The target was DNA topoisomerase IV from Flavobacterium, or possibly just one domain of it. Its binding site lay mostly on strands, where Val48, Phe53, Tyr68, Phe75, Leu87, Val101, Tyr117 and Phe119 of the sequence given below supplied hydrophobic surface, beside a short, polar helix.

Target sequence: MNYEITKNNKQLKKYFYFLTTVTLVSCYNQERSCKDFKTGKFTSETTVEGKKFTSAFERNDSIQIENYNAVIDTFSIRWINDCEYILENVKPKNRNEKKAVHVKILNTKDLKYNFEYSFVGDAKKQFGSVTKQE

Starting design, a helical minibinder of 91 residues: SVREEVAREMAAHKGRYRARVREKRREVEARGGSEDAEDDLEIIDLLEEVLDILEDGDLSEEERIERAERVLRKYRSSFAFFRIFRFLFGQ

Structure prediction before any mutation:
């Protein structure tokens, strides 16, 4: 009885240290993973009503410059947290270009993230993926 | 181009899309004035312009498609065009 109680406590401490270490590494890696996409050159693939749309963009700390069908648009980008950001067109030409876009990174793997987006004030979600270019 | 594909789809089913746009206008107008309603009315007005072009008996089929596509290009940015696409084909 005392040996098993002592063995269990030693195993619990060992398991606790292992679990704590794995948890910290996982939390750090997840935050680092979203942070890996804050700047760089990217392509995106967005699915809207079953149709896939692609674009290319370059991003820095404050702006995202998008090339879509040879049209260049500049967006301001503001990160709410490591994995969520707001896009706003800096020079909108119509009402619907003024609508802000809320993007949430759902998961990351290697150089890719999957995301959901919605227009601010609209609950409907759309989905896509972004691939960082080397 | 996707805009050309949209113009051709609308041209092939003009009555369906005219009815859809009319229904959407009725729904937006029933909500009363708001910024979101004005945003939706902008899309509705653009799509009615597209339909008017596609129904113009004085234009050839090629001219209808080219002009309709040009109207759709007024929404240049990706996200803004996605709103049009969702409006036309969404549930």
């Amino acid at each position: 009885m005392n040996y098993e109680i002592t063995k269990n406590n030693k195993q619990l401490k060992k398991y606790f240290y292992f679990l704590t270490t794995v948890t910290l590494v996982s939390c750090y890696n997840q935050e680092r993973s979203c942070k890996d996409f804050k700047t760089g050159k990217f392509t995106s693939e967005t699915t809207v009503e079953g149709k896939k749309f692609t674009s290319a963009f370059e991003r820095n700390d404050s702006i995202q410059i998008e090339n879509y069908n040879a049209v260049i648009d500049t967006f301001s980008i503001r990160w709410i947290n490591d994995c969520e950001y707001i896009l706003e067109n800096v020079k909108p030409k119509n009402r619907n270009e003024k609508k802000a876009v809320h993007v949430k990174i759902l998961n990351t793997k290697d150089l890719k993230y999957n995301f959901e987006y919605s227009f601010v004030g609209d609950a409907k979600k759309q989905f896509g993926s972004v691939t960082k270019q080397e | 181009s996707v805009r050309e594909e949209v113009a051709r789809e609308m041209a092939a089913h003009k009555g369906r899309y005219r009815a859809r746009v009319r229904e959407k206008r009725r729904e937006v107008e029933a909500r009363g004035g708001s910024e979101d309603a004005e945003d939706d009315l902008e899309i509705i007005d653009l799509l009615e312009e597209v339909l008017d072009i596609l129904e113009d008996g004085d234009l050839s089929e090629e001219e209808r498609i080219e002009r309709a596509e040009r109207v759709l290009r007024k929404y240049r940015s990706s996200f803004a065009f996605f709103r049009i696409f969702r409006f036309l084909f969404g549930q």

The structures and binding outcomes described here are all predictions, with no experimental measurement behind them. Each mutant was made from the running best, initially the starting design, and every change refers to a binder residue.

## Mutant 1: S77L and F79I

The pair S77L and F79I was predicted to give a far looser binder than the running best. In the binder, Ser77 had only grazed the target from a loop, whereas Phe79, in helix 5, had packed against the target's Phe75, Leu87, Val101, Tyr117 and Phe119. The mutant could not be placed with confidence. A smaller, branched isoleucine may have filled that hydrophobic patch poorly, but the leucine could also have been responsible.

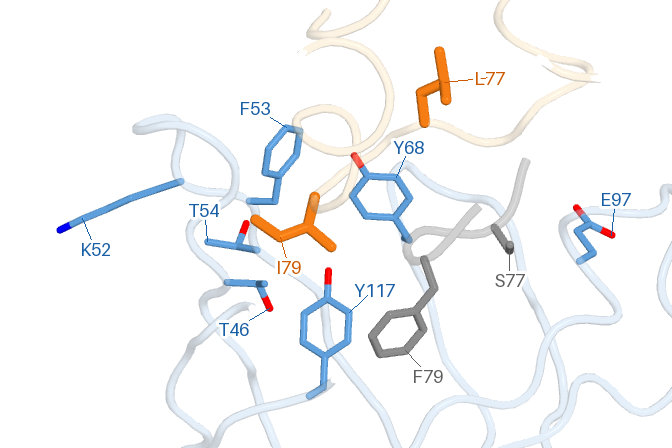
F79I and S77L laid onto the earlier pose, with old side chains in gray, new ones in orange, and target residues including Phe53, Tyr68, Glu97 and Tyr117 in blue. Throughout, dashed lines are the polar contacts of just the one model drawn; the text goes by what most predictions agree on, which may be fewer bonds.

## Mutant 2: E42L and R76D

E42L with R76D left the modelled hold on the target much looser. The binder's Glu42, in helix 3, had hydrogen-bonded to the backbone of the target's Arg95 and Asn96, and to the Asn96 side chain. In the loop before helix 5, the binder's Arg76 had rested on the target's Val71 and Lys93. No reliable pose emerged. Leucine's side chain cannot hydrogen-bond, and aspartate reverses arginine's charge while shortening its reach, so either change was a plausible cause.

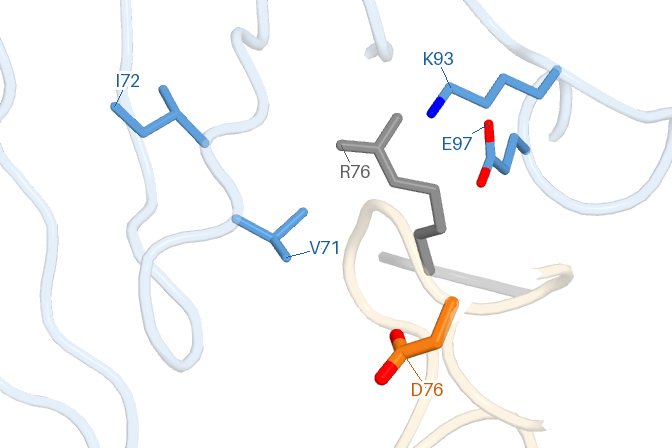
R76D beside the target's Val71, Ile72, Lys93 and Glu97.

## Mutant 3: R3Q

When R3Q was introduced, the predicted complex was about as tight as before. Arg3, in the binder's first helix, had leaned on the target's Tyr68, while glutamine found no lasting partner. That contact apparently contributed little in this design, and the mutant was not kept.

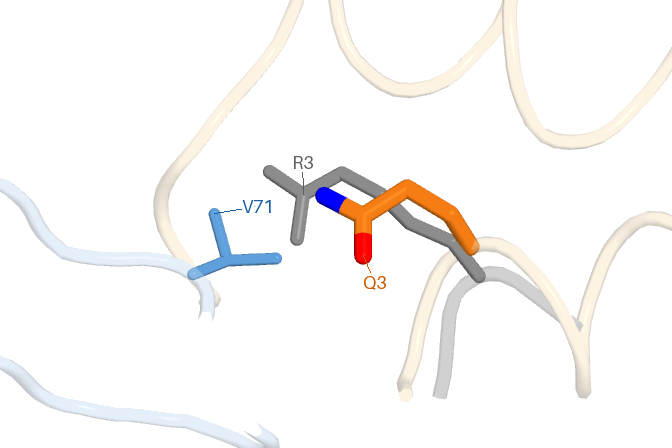
R3Q near the target's Val71, with the old binder laid onto the new pose.

## Mutant 4: R76D and R86N

The variant carrying R76D and R86N was computed to bind far less tightly than the running best. Arg86, in the binder's helix 5, had formed a salt bridge with the target's Asp122 and packed against Glu49 and Lys124, despite sharing the lysine's charge. Asparagine is too short and neutral to reproduce that bridge. The mutant's placement was uncertain, however, and R76D had again disturbed the loop facing the target's Val71 and Lys93, so the effects could not be separated.

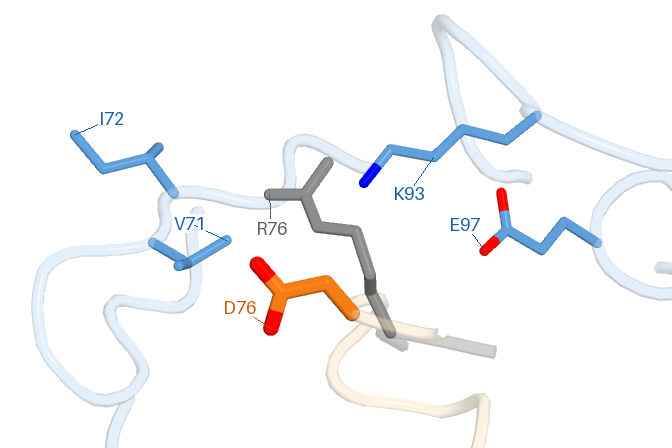
R76D with the target's Val71, Ile72, Lys93 and Glu97.

## Mutant 5: Y75L and R86E

Y75L with R86E was strongly unfavorable for predicted binding. The binder's loop residue Tyr75 had lain against the target's Asn94 and Asn96, hydrogen-bonding to the latter, which leucine could not do. Glutamate at binder position 86 would have brought negative charge toward the target's Glu49 and Asp122. Both were reasonable explanations, but there was no trustworthy pose to check them against.

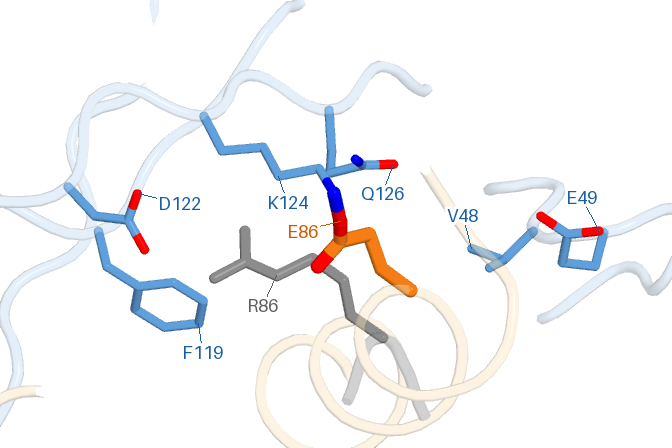
R86E among the target's Val48, Glu49, Phe119, Asp122, Lys124 and Gln126.

## Mutant 6: A80E

With A80E, binding to the target was expected to be poorer. Ala80, in the binder's helix 5, had scarcely reached the target's Asn96 and Glu97. Glutamate packed against both and hydrogen-bonded to the Glu97 backbone, but this put one acid beside another, which may have outweighed the gain. Salt bridges from the binder's Glu5 and Asp36 to the target's Lys51 and Lys99, respectively, also disappeared. New contacts alone did not guarantee a better design.

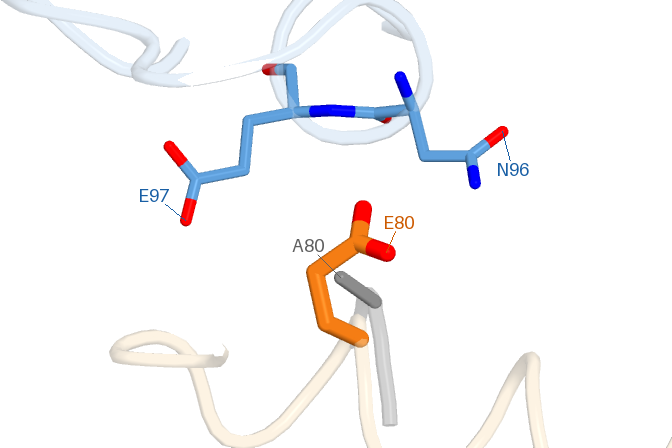
A80E next to the target's Asn96 and Glu97.

## Mutant 7: E42L

Evaluated alone, E42L gave a far looser predicted binder than the running best. No dependable pose remained, so this change was enough to produce the kind of loss seen in mutant 2. Backbone NH groups at the start of a helix often need an acceptor, and the binder's carboxylate may have served that role at the target's Arg95 and Asn96. Leucine offered none.

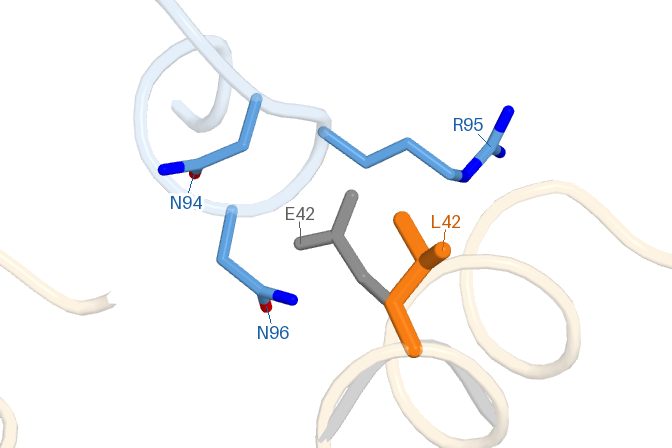
E42L laid onto the earlier pose, near the target's Asn94, Arg95 and Asn96.

## Mutant 8: F79M

F79M loosened the binder's computed hold on the target. Methionine still reached the target's Val101, Tyr117 and Phe119, but lost the phenylalanine's contacts with Phe75 and Leu87. Hydrophobicity alone seemed insufficient here: a broad, rigid ring probably covered the patch better than a narrow, flexible chain.

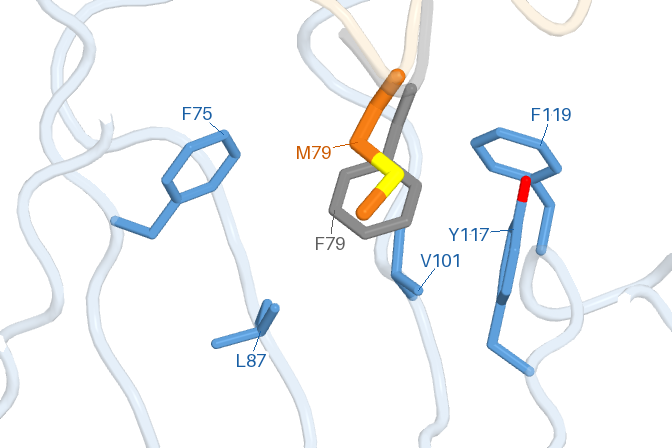
F79M against the target's Phe75, Leu87, Val101, Tyr117 and Phe119.

## Mutant 9: R76L and F81Y

When R76L and F81Y were introduced, the modelled complex was much weaker. Leucine at binder position 76 no longer packed on the target's Val71 and only brushed Lys93. In helix 5, the binder's new Tyr81 kept the phenylalanine's contact with the target's Phe53 and added a hydrogen bond to Thr46. The whole pose shifted, losing salt bridges to the target's Lys51 and Lys99 while gaining one to Asp73. Every replacement of the binder's Arg76 had accompanied a large loss, though always with a second change present.

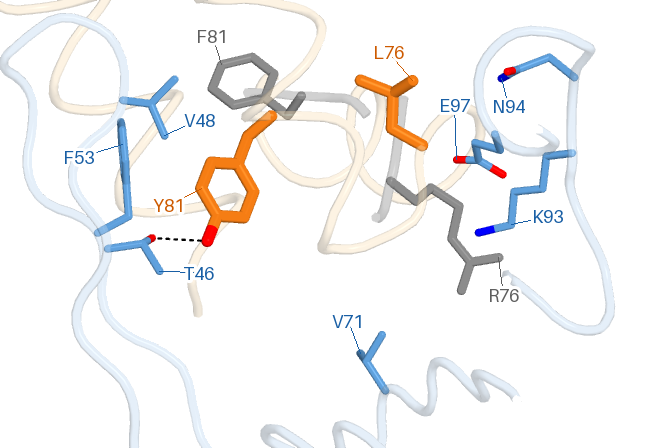
R76L and F81Y with the target's Thr46, Phe53, Val71, Lys93 and Glu97.

## Mutant 10: S78W

The S78W variant was predicted to bind less tightly than the running best. Ser78, in the binder's helix 5, had hydrogen-bonded to the target's Glu66 and packed on Tyr68. Tryptophan kept both interactions and spread onto Ser44, Phe53 and Ser55, while the binder's Arg86 lost touch with the target's Glu49. The contacts did not readily explain the result, although so large a ring may have crowded the helix.

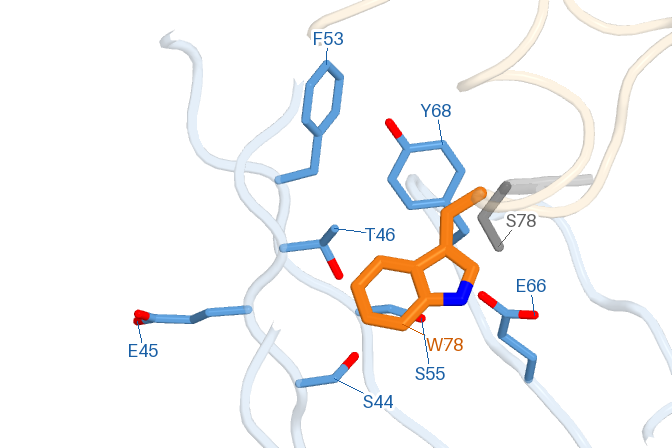
S78W among the target's Ser44, Phe53, Ser55, Glu66 and Tyr68.

## Mutant 11: F82L

F82L was favorable for predicted binding, and the mutant became the running best. Leucine, in the binder's helix 5, packed on the same target residues as phenylalanine had: Thr46, Val48 and Phe53. Elsewhere, the binder's Arg3 gained a hydrogen bond to the target's Tyr68 backbone and the binder's Arg76 reached the target's Asp73, while some contacts, including a salt bridge to Lys99, lapsed. The smaller side chain may have let the helix settle more comfortably while still covering the hydrophobic surface.

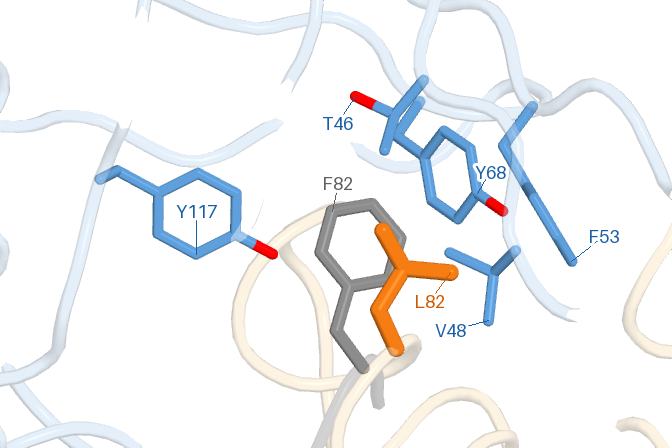
F82L against the target's Thr46, Val48 and Phe53.

## Mutant 12: E38L

With E38L, binding was expected to be better, and this change was carried forward alongside F82L. Glu38, in the binder's helix 3, had packed on the target's Arg95 without forming a salt bridge, and leucine packed there too. Arginine has a hydrocarbon stem that can suit a nonpolar neighbor, and the binder's Glu35 and Asp39 were already available to pair with its charge. That may explain the gain, since no new contact appeared.

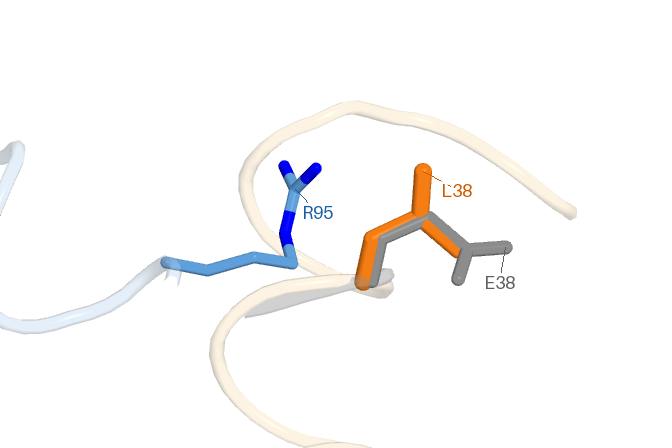
E38L beside the target's Arg95.

## Mutant 13: E42V and F79G

The combination of E42V and F79G made a far looser predicted binder than the running best. Valine removed the binder's carboxylate from the target's Arg95 and Asn96. Glycine took away the ring that had covered the target's Leu87, Val101, Tyr117 and Phe119, and it also tends to destabilize helices. No credible pose was found, consistent with earlier losses at both positions, though each change's share was unknown.

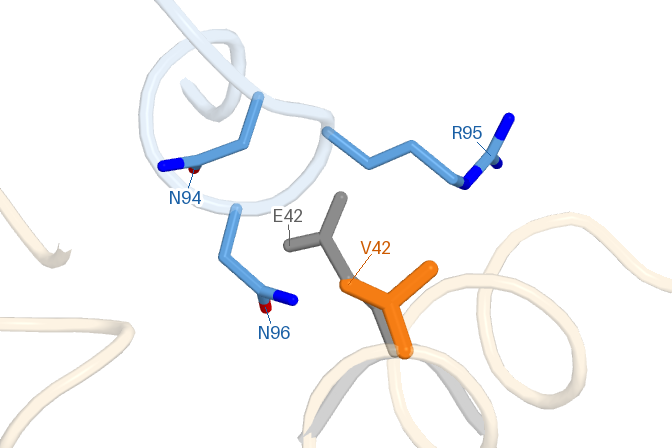
E42V laid onto the earlier pose, by the target's Asn94, Arg95 and Asn96.

## Mutant 14: E35D and F85Y

E35D with F85Y left the predicted hold on the target about as it was. In the binder's helix 3, the shorter Asp35 preserved the salt bridge and backbone hydrogen bond to the target's Arg95. In helix 5, the binder's Tyr85 stayed on the target's Val48 and Phe53 but no longer touched Glu49 or Lys51. Keeping the charge and the aromatic ring seemed sufficient, and neither change was carried forward.

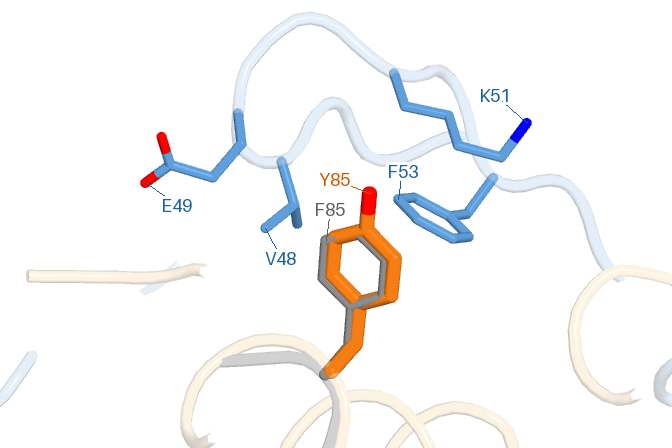
F85Y near the target's Val48, Glu49, Lys51 and Phe53.

## Mutant 15: E42D

When E42D was introduced, the computed complex was essentially no different in strength, and the running best stood. Aspartate kept the packing and backbone hydrogen bond at the target's Arg95, but gave up the contacts with Asn94 and Asn96. Set beside E42L, this suggested that a carboxylate able to reach the Arg95 backbone mattered more than glutamate's full set of hydrogen bonds.

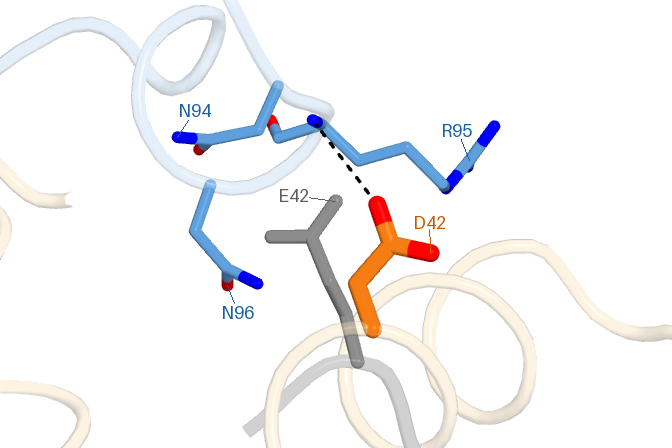
E42D with the target's Asn94, Arg95 and Asn96.

## Mutant 16: E5D

The E5D variant was modelled as binding far less tightly than the running best. Both acids, in the binder's first helix, formed a salt bridge with the target's Lys51, so that contact did not explain the loss. Nearby, the binder's Ser1 left the target's Asn69, and the binder's Arg3 lost its hydrogen bond to the target's Tyr68 backbone. Aspartate is shorter and less suited to helices, and may have displaced this end of the binder.

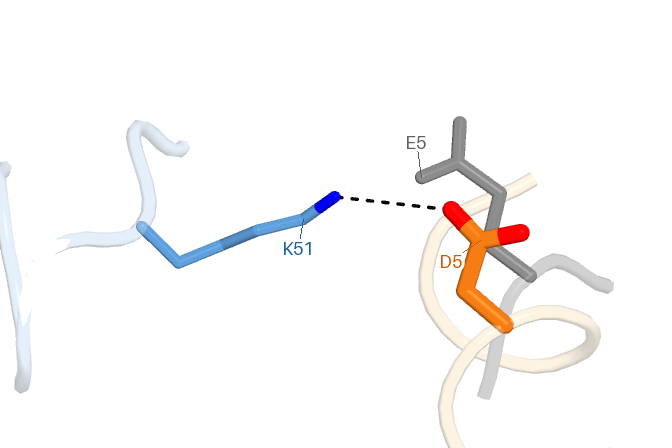
E5D facing the target's Lys51.

## Mutant 17: V2I

V2I was strongly unfavorable for predicted binding. Isoleucine, near the start of the binder's first helix, packed on the target's Lys51 and Phe53 just as valine had. Yet the contacts with the target's Asn69 and Tyr68 backbone were again lost, as was a hydrogen bond from the binder's Arg76 to the target's Lys91 backbone. The extra carbon may have propped the helix away from the surface.

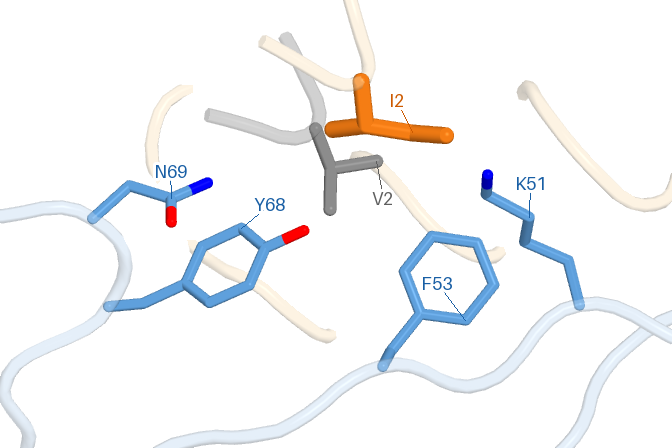
V2I among the target's Lys51, Phe53, Tyr68 and Asn69.

## Mutant 18: V2A and A80L

With V2A and A80L, binding was expected to be better, and both changes were kept. The binder's Ala2 retained contact with the target's Phe53 but not Lys51. The binder's Leu80 packed on the target's Asn96, Glu97 and Phe119, where alanine had hardly made contact. The binder's Arg83 also traded a hydrogen bond to the target's Asn96 for a salt bridge with Asp122. Less bulk at position 2 and uncharged bulk at 80 made sense in light of V2I and A80E, but neither change was tested alone.

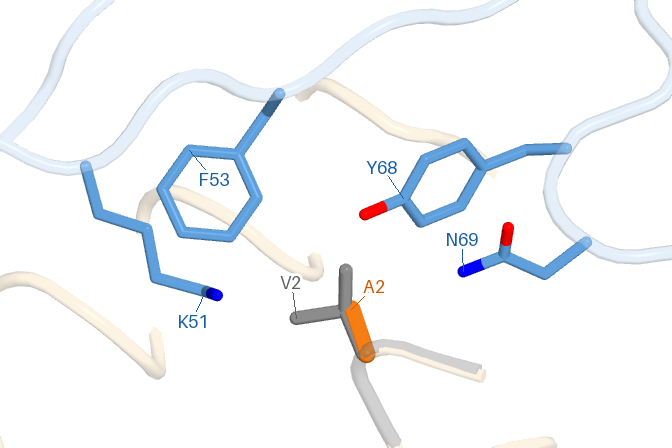
V2A with the target's Lys51, Phe53, Tyr68 and Asn69.

## The overall best and the target's preferences

Mutant 18 was the overall best, carrying V2A, E38L, A80L and F82L. It was predicted to bind far better than the starting design, with a confidently modelled interface.

Final design: SAREEVAREMAAHKGRYRARVREKRREVEARGGSEDALDDLEIIDLLEEVLDILEDGDLSEEERIERAERVLRKYRSSFLFLRIFRFLFGQ

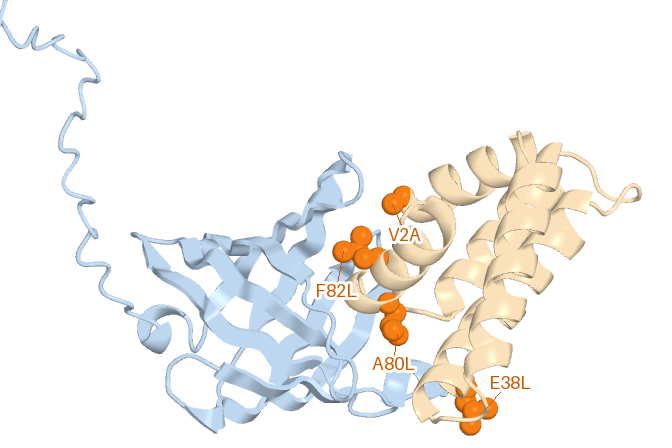
The final complex, with the target in pale blue, the binder in pale orange, and side chains that differ from the start as orange spheres.

The predictions favored a binder whose helix 5 covered the target's hydrophobic strands. Binder position 79 did best with phenylalanine, against the target's Phe75, Leu87, Val101, Tyr117 and Phe119. Position 82 preferred leucine, against the target's Thr46, Val48 and Phe53, while position 85 appeared to accept either phenylalanine or tyrosine. Serine suited position 78 better than tryptophan, and leucine at 80 was supported only together with alanine at 2.

At the target's short helix, the predictions favored acids at binder positions 35 and 42, with leucine at 38 against Arg95. The binder's Tyr75, Arg76 and Arg86 seemed worth retaining, although they were only ever replaced in paired changes. In the binder's first helix, a small side chain at 2 and glutamate at 5 fared best. The changes to avoid, on this computed evidence, were a nonpolar side chain at 42, loss of the ring at 79, glutamate at 80, extra bulk at 2 or 78, and a shortened acid at 5.